Q: The target is a MarR family transcriptional regulator from Actinomycetes.

Target sequence: MSTSDTDGLLAEQLLRLTRRLHRIQKRHLEPIGITPAQSRLLRTLAHYETPPRMADLAQRLEVVPRAVTSLVDALEASGRVRRAPDPTNRRVIRIELTDGGHEALRELRGARRAAAEDILAPLDTAQRTQLGGLLDALFEAPESRPC

Starting minibinder: SYLFDRLPPEDLRALRAYMDEALRIVRDYRRNPGADRDAFEEAVDDIIERAFFYGSNAFIELVDDQIQRSSGFDREAARHLYIMALDVKLFQ

All structures and binding effects here come from a computational model rather than from measurement.

What does the binder swap L90W do?

A: L90, in helix 4, rests against the target's A37, R40, L61 and V63, and its backbone hydrogen-bonds to R40. With tryptophan there, the design scores far below the starting parent. The model finds no reliable placement for it, plausibly because the rigid indole is too large for this site.

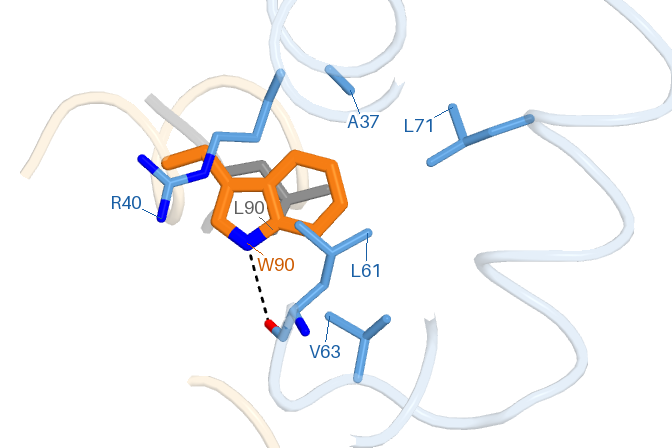
L90W with the old side chain in gray, the new one in orange, and target residues A37, R40, L61, V63 and L71 in blue. Dashes in these pictures mark polar contacts in a single prediction; the text goes by what most predictions agree on, which may be fewer bonds.

Q: What about L3V/R37D?

A: L3, in a loop, only grazes target V64. R37, in helix 2, forms a salt bridge with target E30 and lies against target R27 despite their like charges. Predicted affinity is essentially unchanged, so the parent stays. Neither new residue holds a lasting contact, but binder D46 gains a salt bridge to target R19, which may offset the loss.

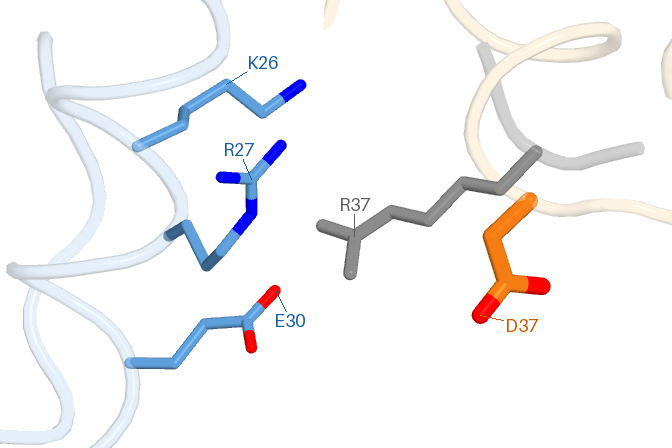
R37D beside target residues K26, R27 and E30.

Q: How does D87F/F91Y fare?

A: D87, in helix 4, touches target P36 and hydrogen-bonds to the backbone of target A37. F91, in the following loop, leans on target H22. The design underperforms badly in silico and has no dependable pose. Phenylalanine cannot make aspartate's hydrogen bond, which is one possible cause, although the tyrosine could also contribute.

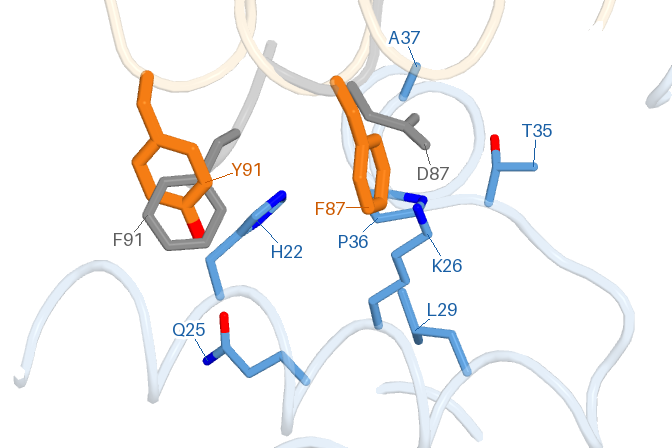
D87F/F91Y laid onto the parent's pose, near target residues H22, Q25, K26, P36 and A37.

Q: And F91W?

A: This replaces the same phenylalanine, whose partner is target H22. Predicted affinity increases, and the design becomes the parent. W91 keeps H22 and also reaches the target's T18 and L21. The larger ring system probably helps by covering more nonpolar surface along that helix.

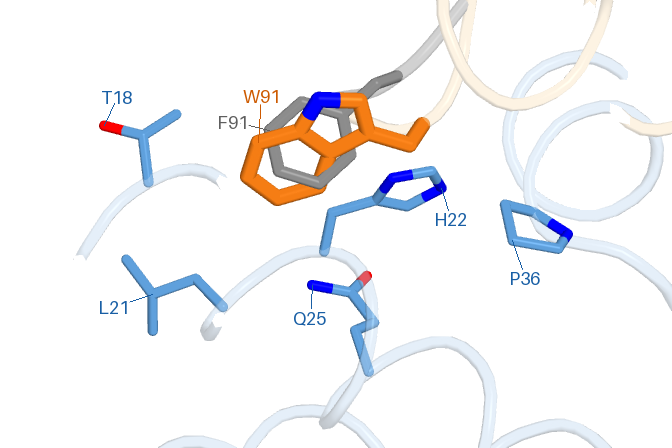
F91W among target residues T18, L21, H22, Q25 and P36.

Q: What happens with D5E?

A: D5 sits in a binder loop and has no persistent contact with the target. The design scores level with the parent and is not kept. Glutamate finds no partner either, as might be expected when the same charge is extended slightly at a site outside the interface.

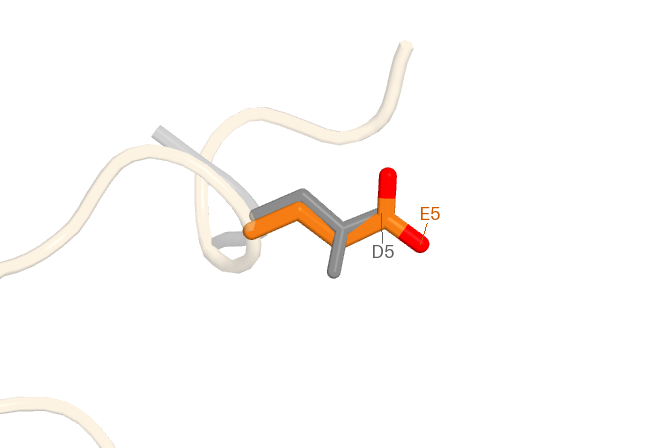
D5E, with no target residue near enough to draw.

Q: What does D65Y/I83S do?

A: D65, in helix 3, has no regular target partner, while I83, in helix 4, just brushes target T35. This design outperforms the parent in silico, so both swaps are carried forward alongside W91. Y65 still lacks a partner, and S83 remains marginal to T35. Elsewhere, binder L86 gains contact with target A67, and binder D87 forms a salt bridge with target K26. A smaller residue at 83 may let helix 4 settle more snugly, but neither swap can be credited alone.

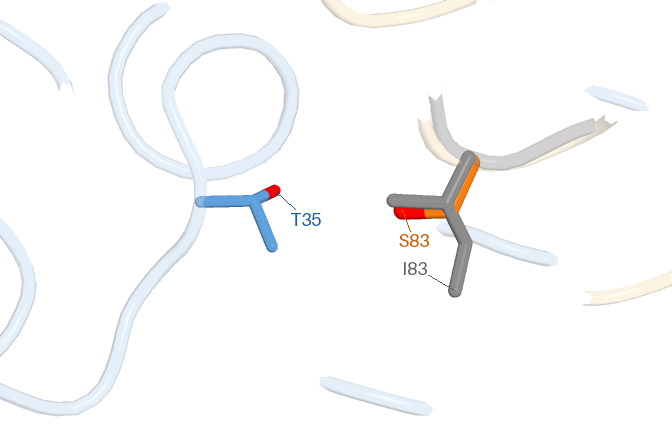
I83S next to target residue T35.

Q: How about D64L/D87T?

A: D64, in helix 3, lies along target R66 and pairs with its charge. D87 now engages the target's K26, P36 and A37 backbone. Predicted affinity decreases sharply, and the model cannot place the binder with confidence. Each swap removes a carboxylate facing a positive target residue, so lost salt bridges are a likely cause, though their shares are unknown.

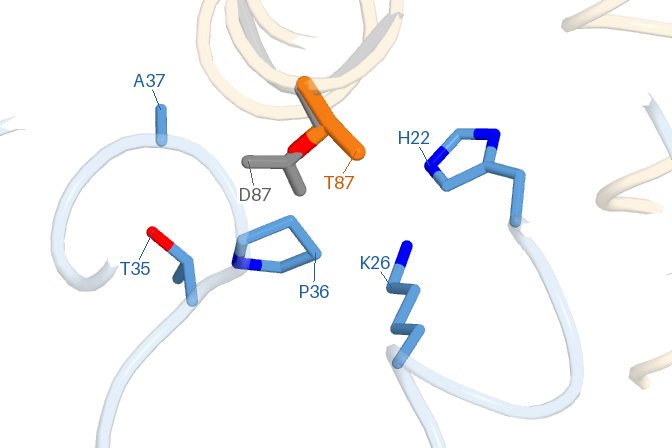
D87T laid onto the parent's pose, with target residues H22, K26, T35, P36 and A37.

Q: And D87S/L90D?

A: D87 has those same partners, and L90 nestles among the target's A37, R40 and L61. The design scores far below the parent. No trustworthy pose emerges, so the explanation rests on chemistry: serine cannot form the salt bridge to K26, and aspartate at 90 puts a charge where leucine supplies nonpolar packing. Either could be costly.

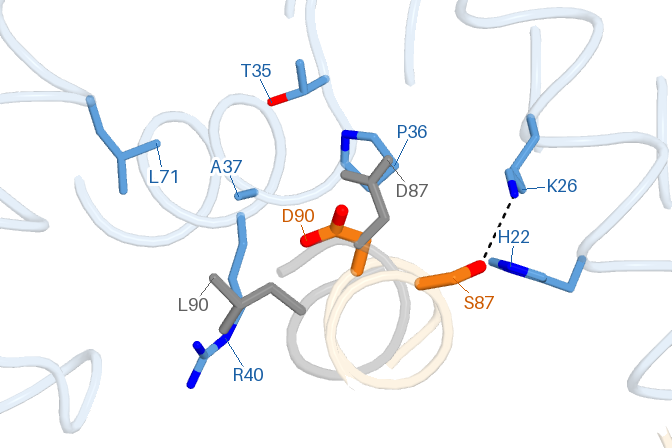
D87S/L90D near target residues K26, P36, A37, R40 and L71.

Q: What comes of E61I/L90M?

A: Binder E61, in helix 3, touches target V64, while L90 meets the target's A37, R40 and L61. In silico, the pair underperforms by a wide margin. Yet I61 still touches V64, and M90 keeps leucine's partners while adding the target's V63 and L71. The losses lie elsewhere: binder N57 gives up its packing against V63 and its hydrogen bond to the V64 backbone, and binder E42 loses a salt bridge to target R23. The binder may shift to accommodate one or both swaps, so extra local contacts need not mean a better interface.

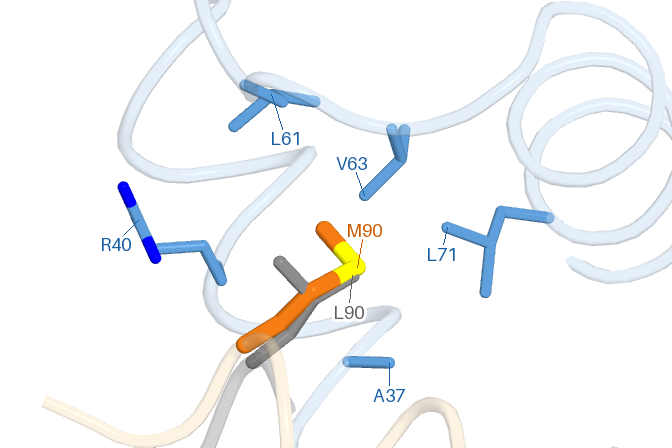
L90M among target residues A37, R40, L61, V63 and L71.

Q: What does W91L do?

A: W91 spans the target's T18, L21 and H22. With leucine, predicted affinity decreases. L91 reaches only H22, as the original phenylalanine does, which supports the idea that tryptophan's advantage comes from extending to T18 and L21.

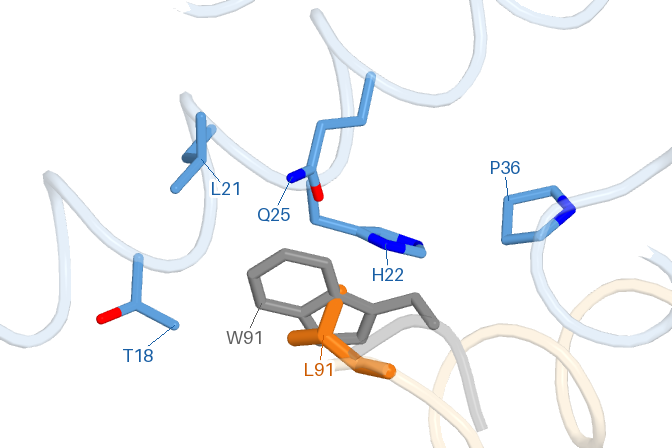
W91L with target residues T18, L21, H22, Q25 and P36.

Q: How does S83Y compare with the parent?

A: S83 makes only glancing contact with target T35. The tyrosine design scores far lower. Y83 lies against target S70, and binder Y82 hydrogen-bonds to that serine. However, binder L86 leaves target A67, binder E61 leaves target V64, and binder N57 loses its bond to the V64 backbone. The bulky ring probably props the binder out of its former seat.

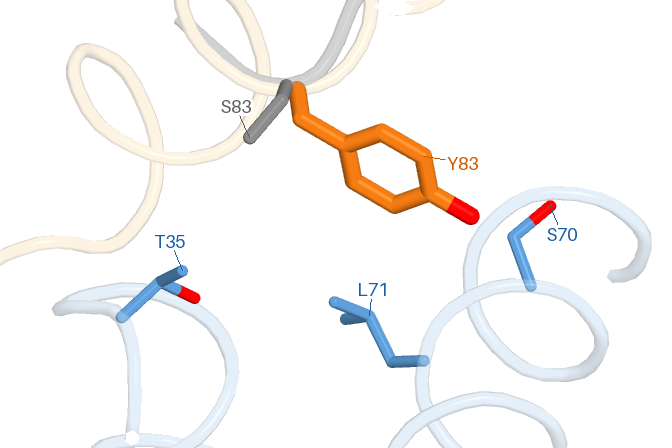
S83Y near target residues T35, S70 and L71.

Q: What about R37F?

A: R37 pairs with target E30 and rests against target R27. The swap underperforms the parent in silico. F37 has no stable partner, and the salt bridges from binder E41 to target R27 and from binder E42 to target R23 disappear. Arginine may help align helix 2 in this parent, although the neutral result for L3V/R37D suggests that its value depends on the surrounding sequence.

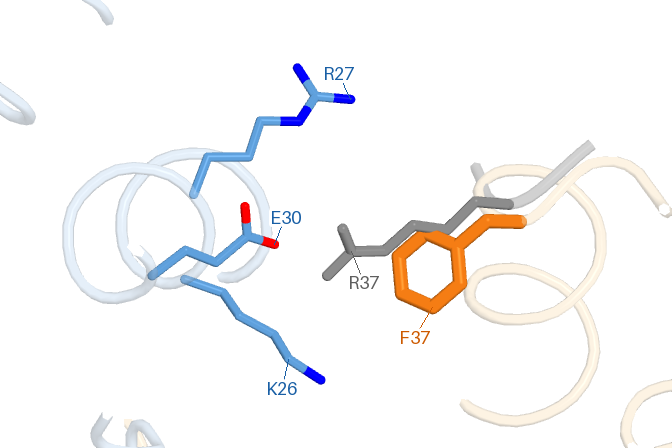
R37F beside target residues K26, R27 and E30.

Q: And R37E?

A: This reverses the charge of the arginine lying by the target's positive R27 and negative E30. Predicted affinity decreases. E37 ends up near E30, where repulsion is likely. Binder D46 gains packing against target R19, but the binder's E42 and D87 lose their salt bridges to the target's R23 and K26, respectively. The shorter aspartate in L3V/R37D shows no such approach to E30, which may explain the difference, though that design has another parent and a second swap.

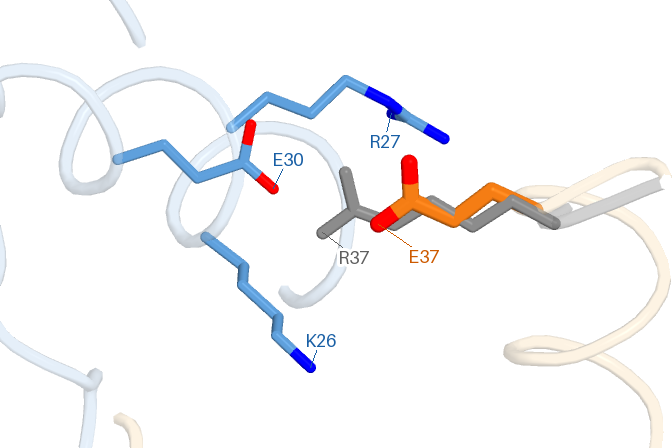
R37E with target residues K26, R27 and E30.

Q: What happens with E41M/V88F?

A: E41, in helix 2, forms salt bridges with the target's K26 and R27, while V88, in helix 4, skims target H22. The design scores far below the parent. M41 lies against the target's R23 and K26 without balancing their charge, and F88 meets target R19. Backbone hydrogen bonds appear from binder E42 to R19 and from binder W91 to target Q25. Meanwhile, binder R37 stops packing against R27, and target V64 loses its hydrogen bond from binder N57 and its contact with binder E61. Lost charge pairing, added bulk or both may be responsible.

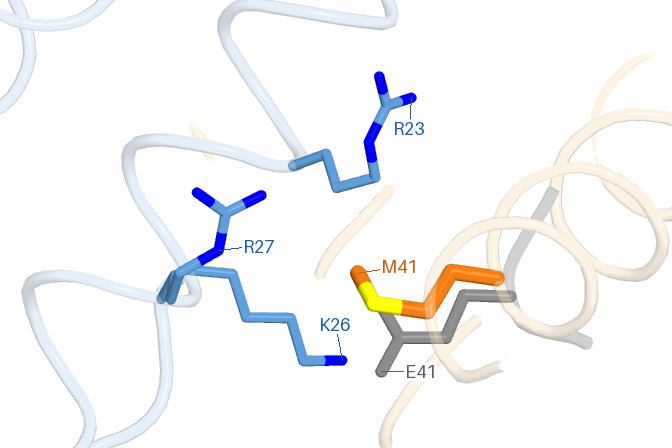
E41M facing target residues R23, K26 and R27.

Q: What does L90E do?

A: L90 sits against the target's A37, R40 and L61. The swap brings a large decrease in predicted affinity. E90 touches the target's P36, A37 and R40 and forms a salt bridge with its R43, but leaves L61. Binder W91 also loses target L21, and the bonds from the binder's E42 and N57 to the target's R23 and V64 break. A new salt bridge apparently cannot replace leucine's nonpolar fit.

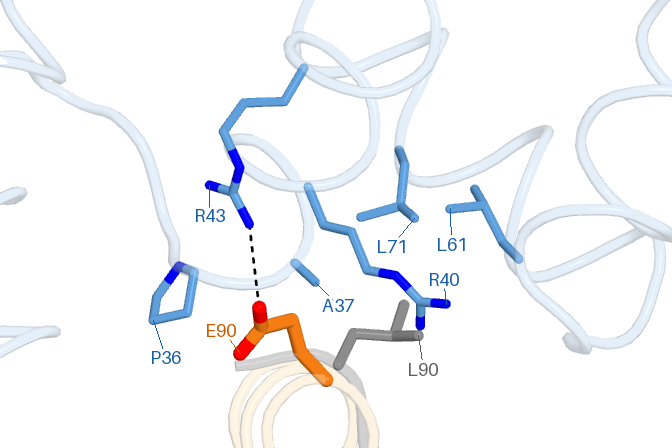
L90E among target residues P36, A37, R40, R43 and L61.

Q: How does E49A fare?

A: E49, in helix 2, forms a salt bridge with target R19. The design scores about the same as the parent, which is retained. A49 has no lasting contact, and the salt bridges from binder D46 to R19 and from binder E42 to target R23 vanish too. These pairings seem to add little, perhaps because water competes for them.

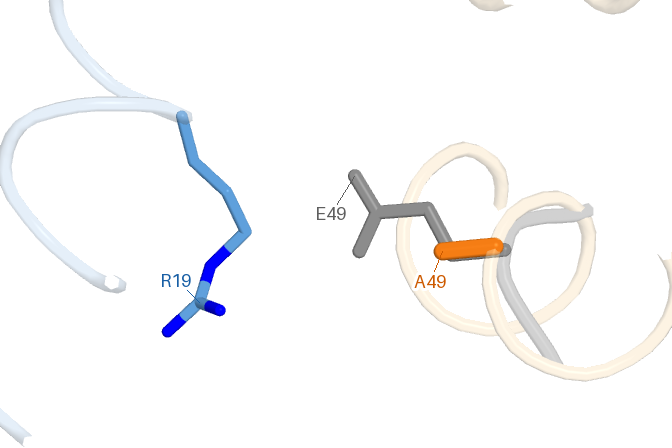
E49A near target residue R19.

Q: Which design is best overall?

A: The one carrying D65Y/I83S/F91W. It scores far above the starting design, and its interface is predicted with confidence.

Final sequence: SYLFDRLPPEDLRALRAYMDEALRIVRDYRRNPGADRDAFEEAVDDIIERAFFYGSNAFIELVDYQIQRSSGFDREAARHLYSMALDVKLWQ

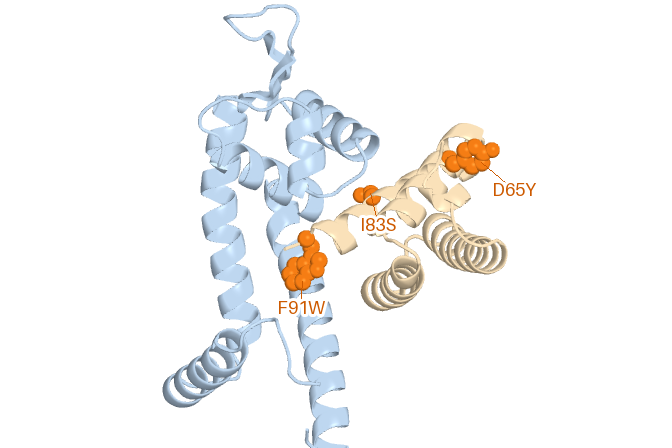
The whole final complex, with the target in pale blue, the binder in pale orange, and the side chains changed by D65Y/I83S/F91W as orange spheres.

Q: What does this target want from a binder?

A: The predictions favor a close nonpolar fit around the end of helix 4: leucine at 90 against the target's A37, R40 and L61, and tryptophan at 91 across its T18, L21 and H22. They also favor a small residue at 83, with binder L86 against the target's A67 and L71, although serine's gain is seen only together with Y65.

Around that patch, the preferred designs keep the binder's acidic E41, D64 and D87 facing the target's basic K26, R27 and R66, though the evidence for each comes from paired swaps. Arginine suits binder position 37, opposite target E30. The hydrogen bond from binder N57 to the target's V64 backbone looks worth preserving, since several of the poorest designs lose it. Binder positions 5 and 49 appear tolerant.

The predictions argue against a large ring or a negative charge at 90, a smaller side chain at 91, tyrosine at 83, and swaps that gain a local contact while loosening the rest of the interface.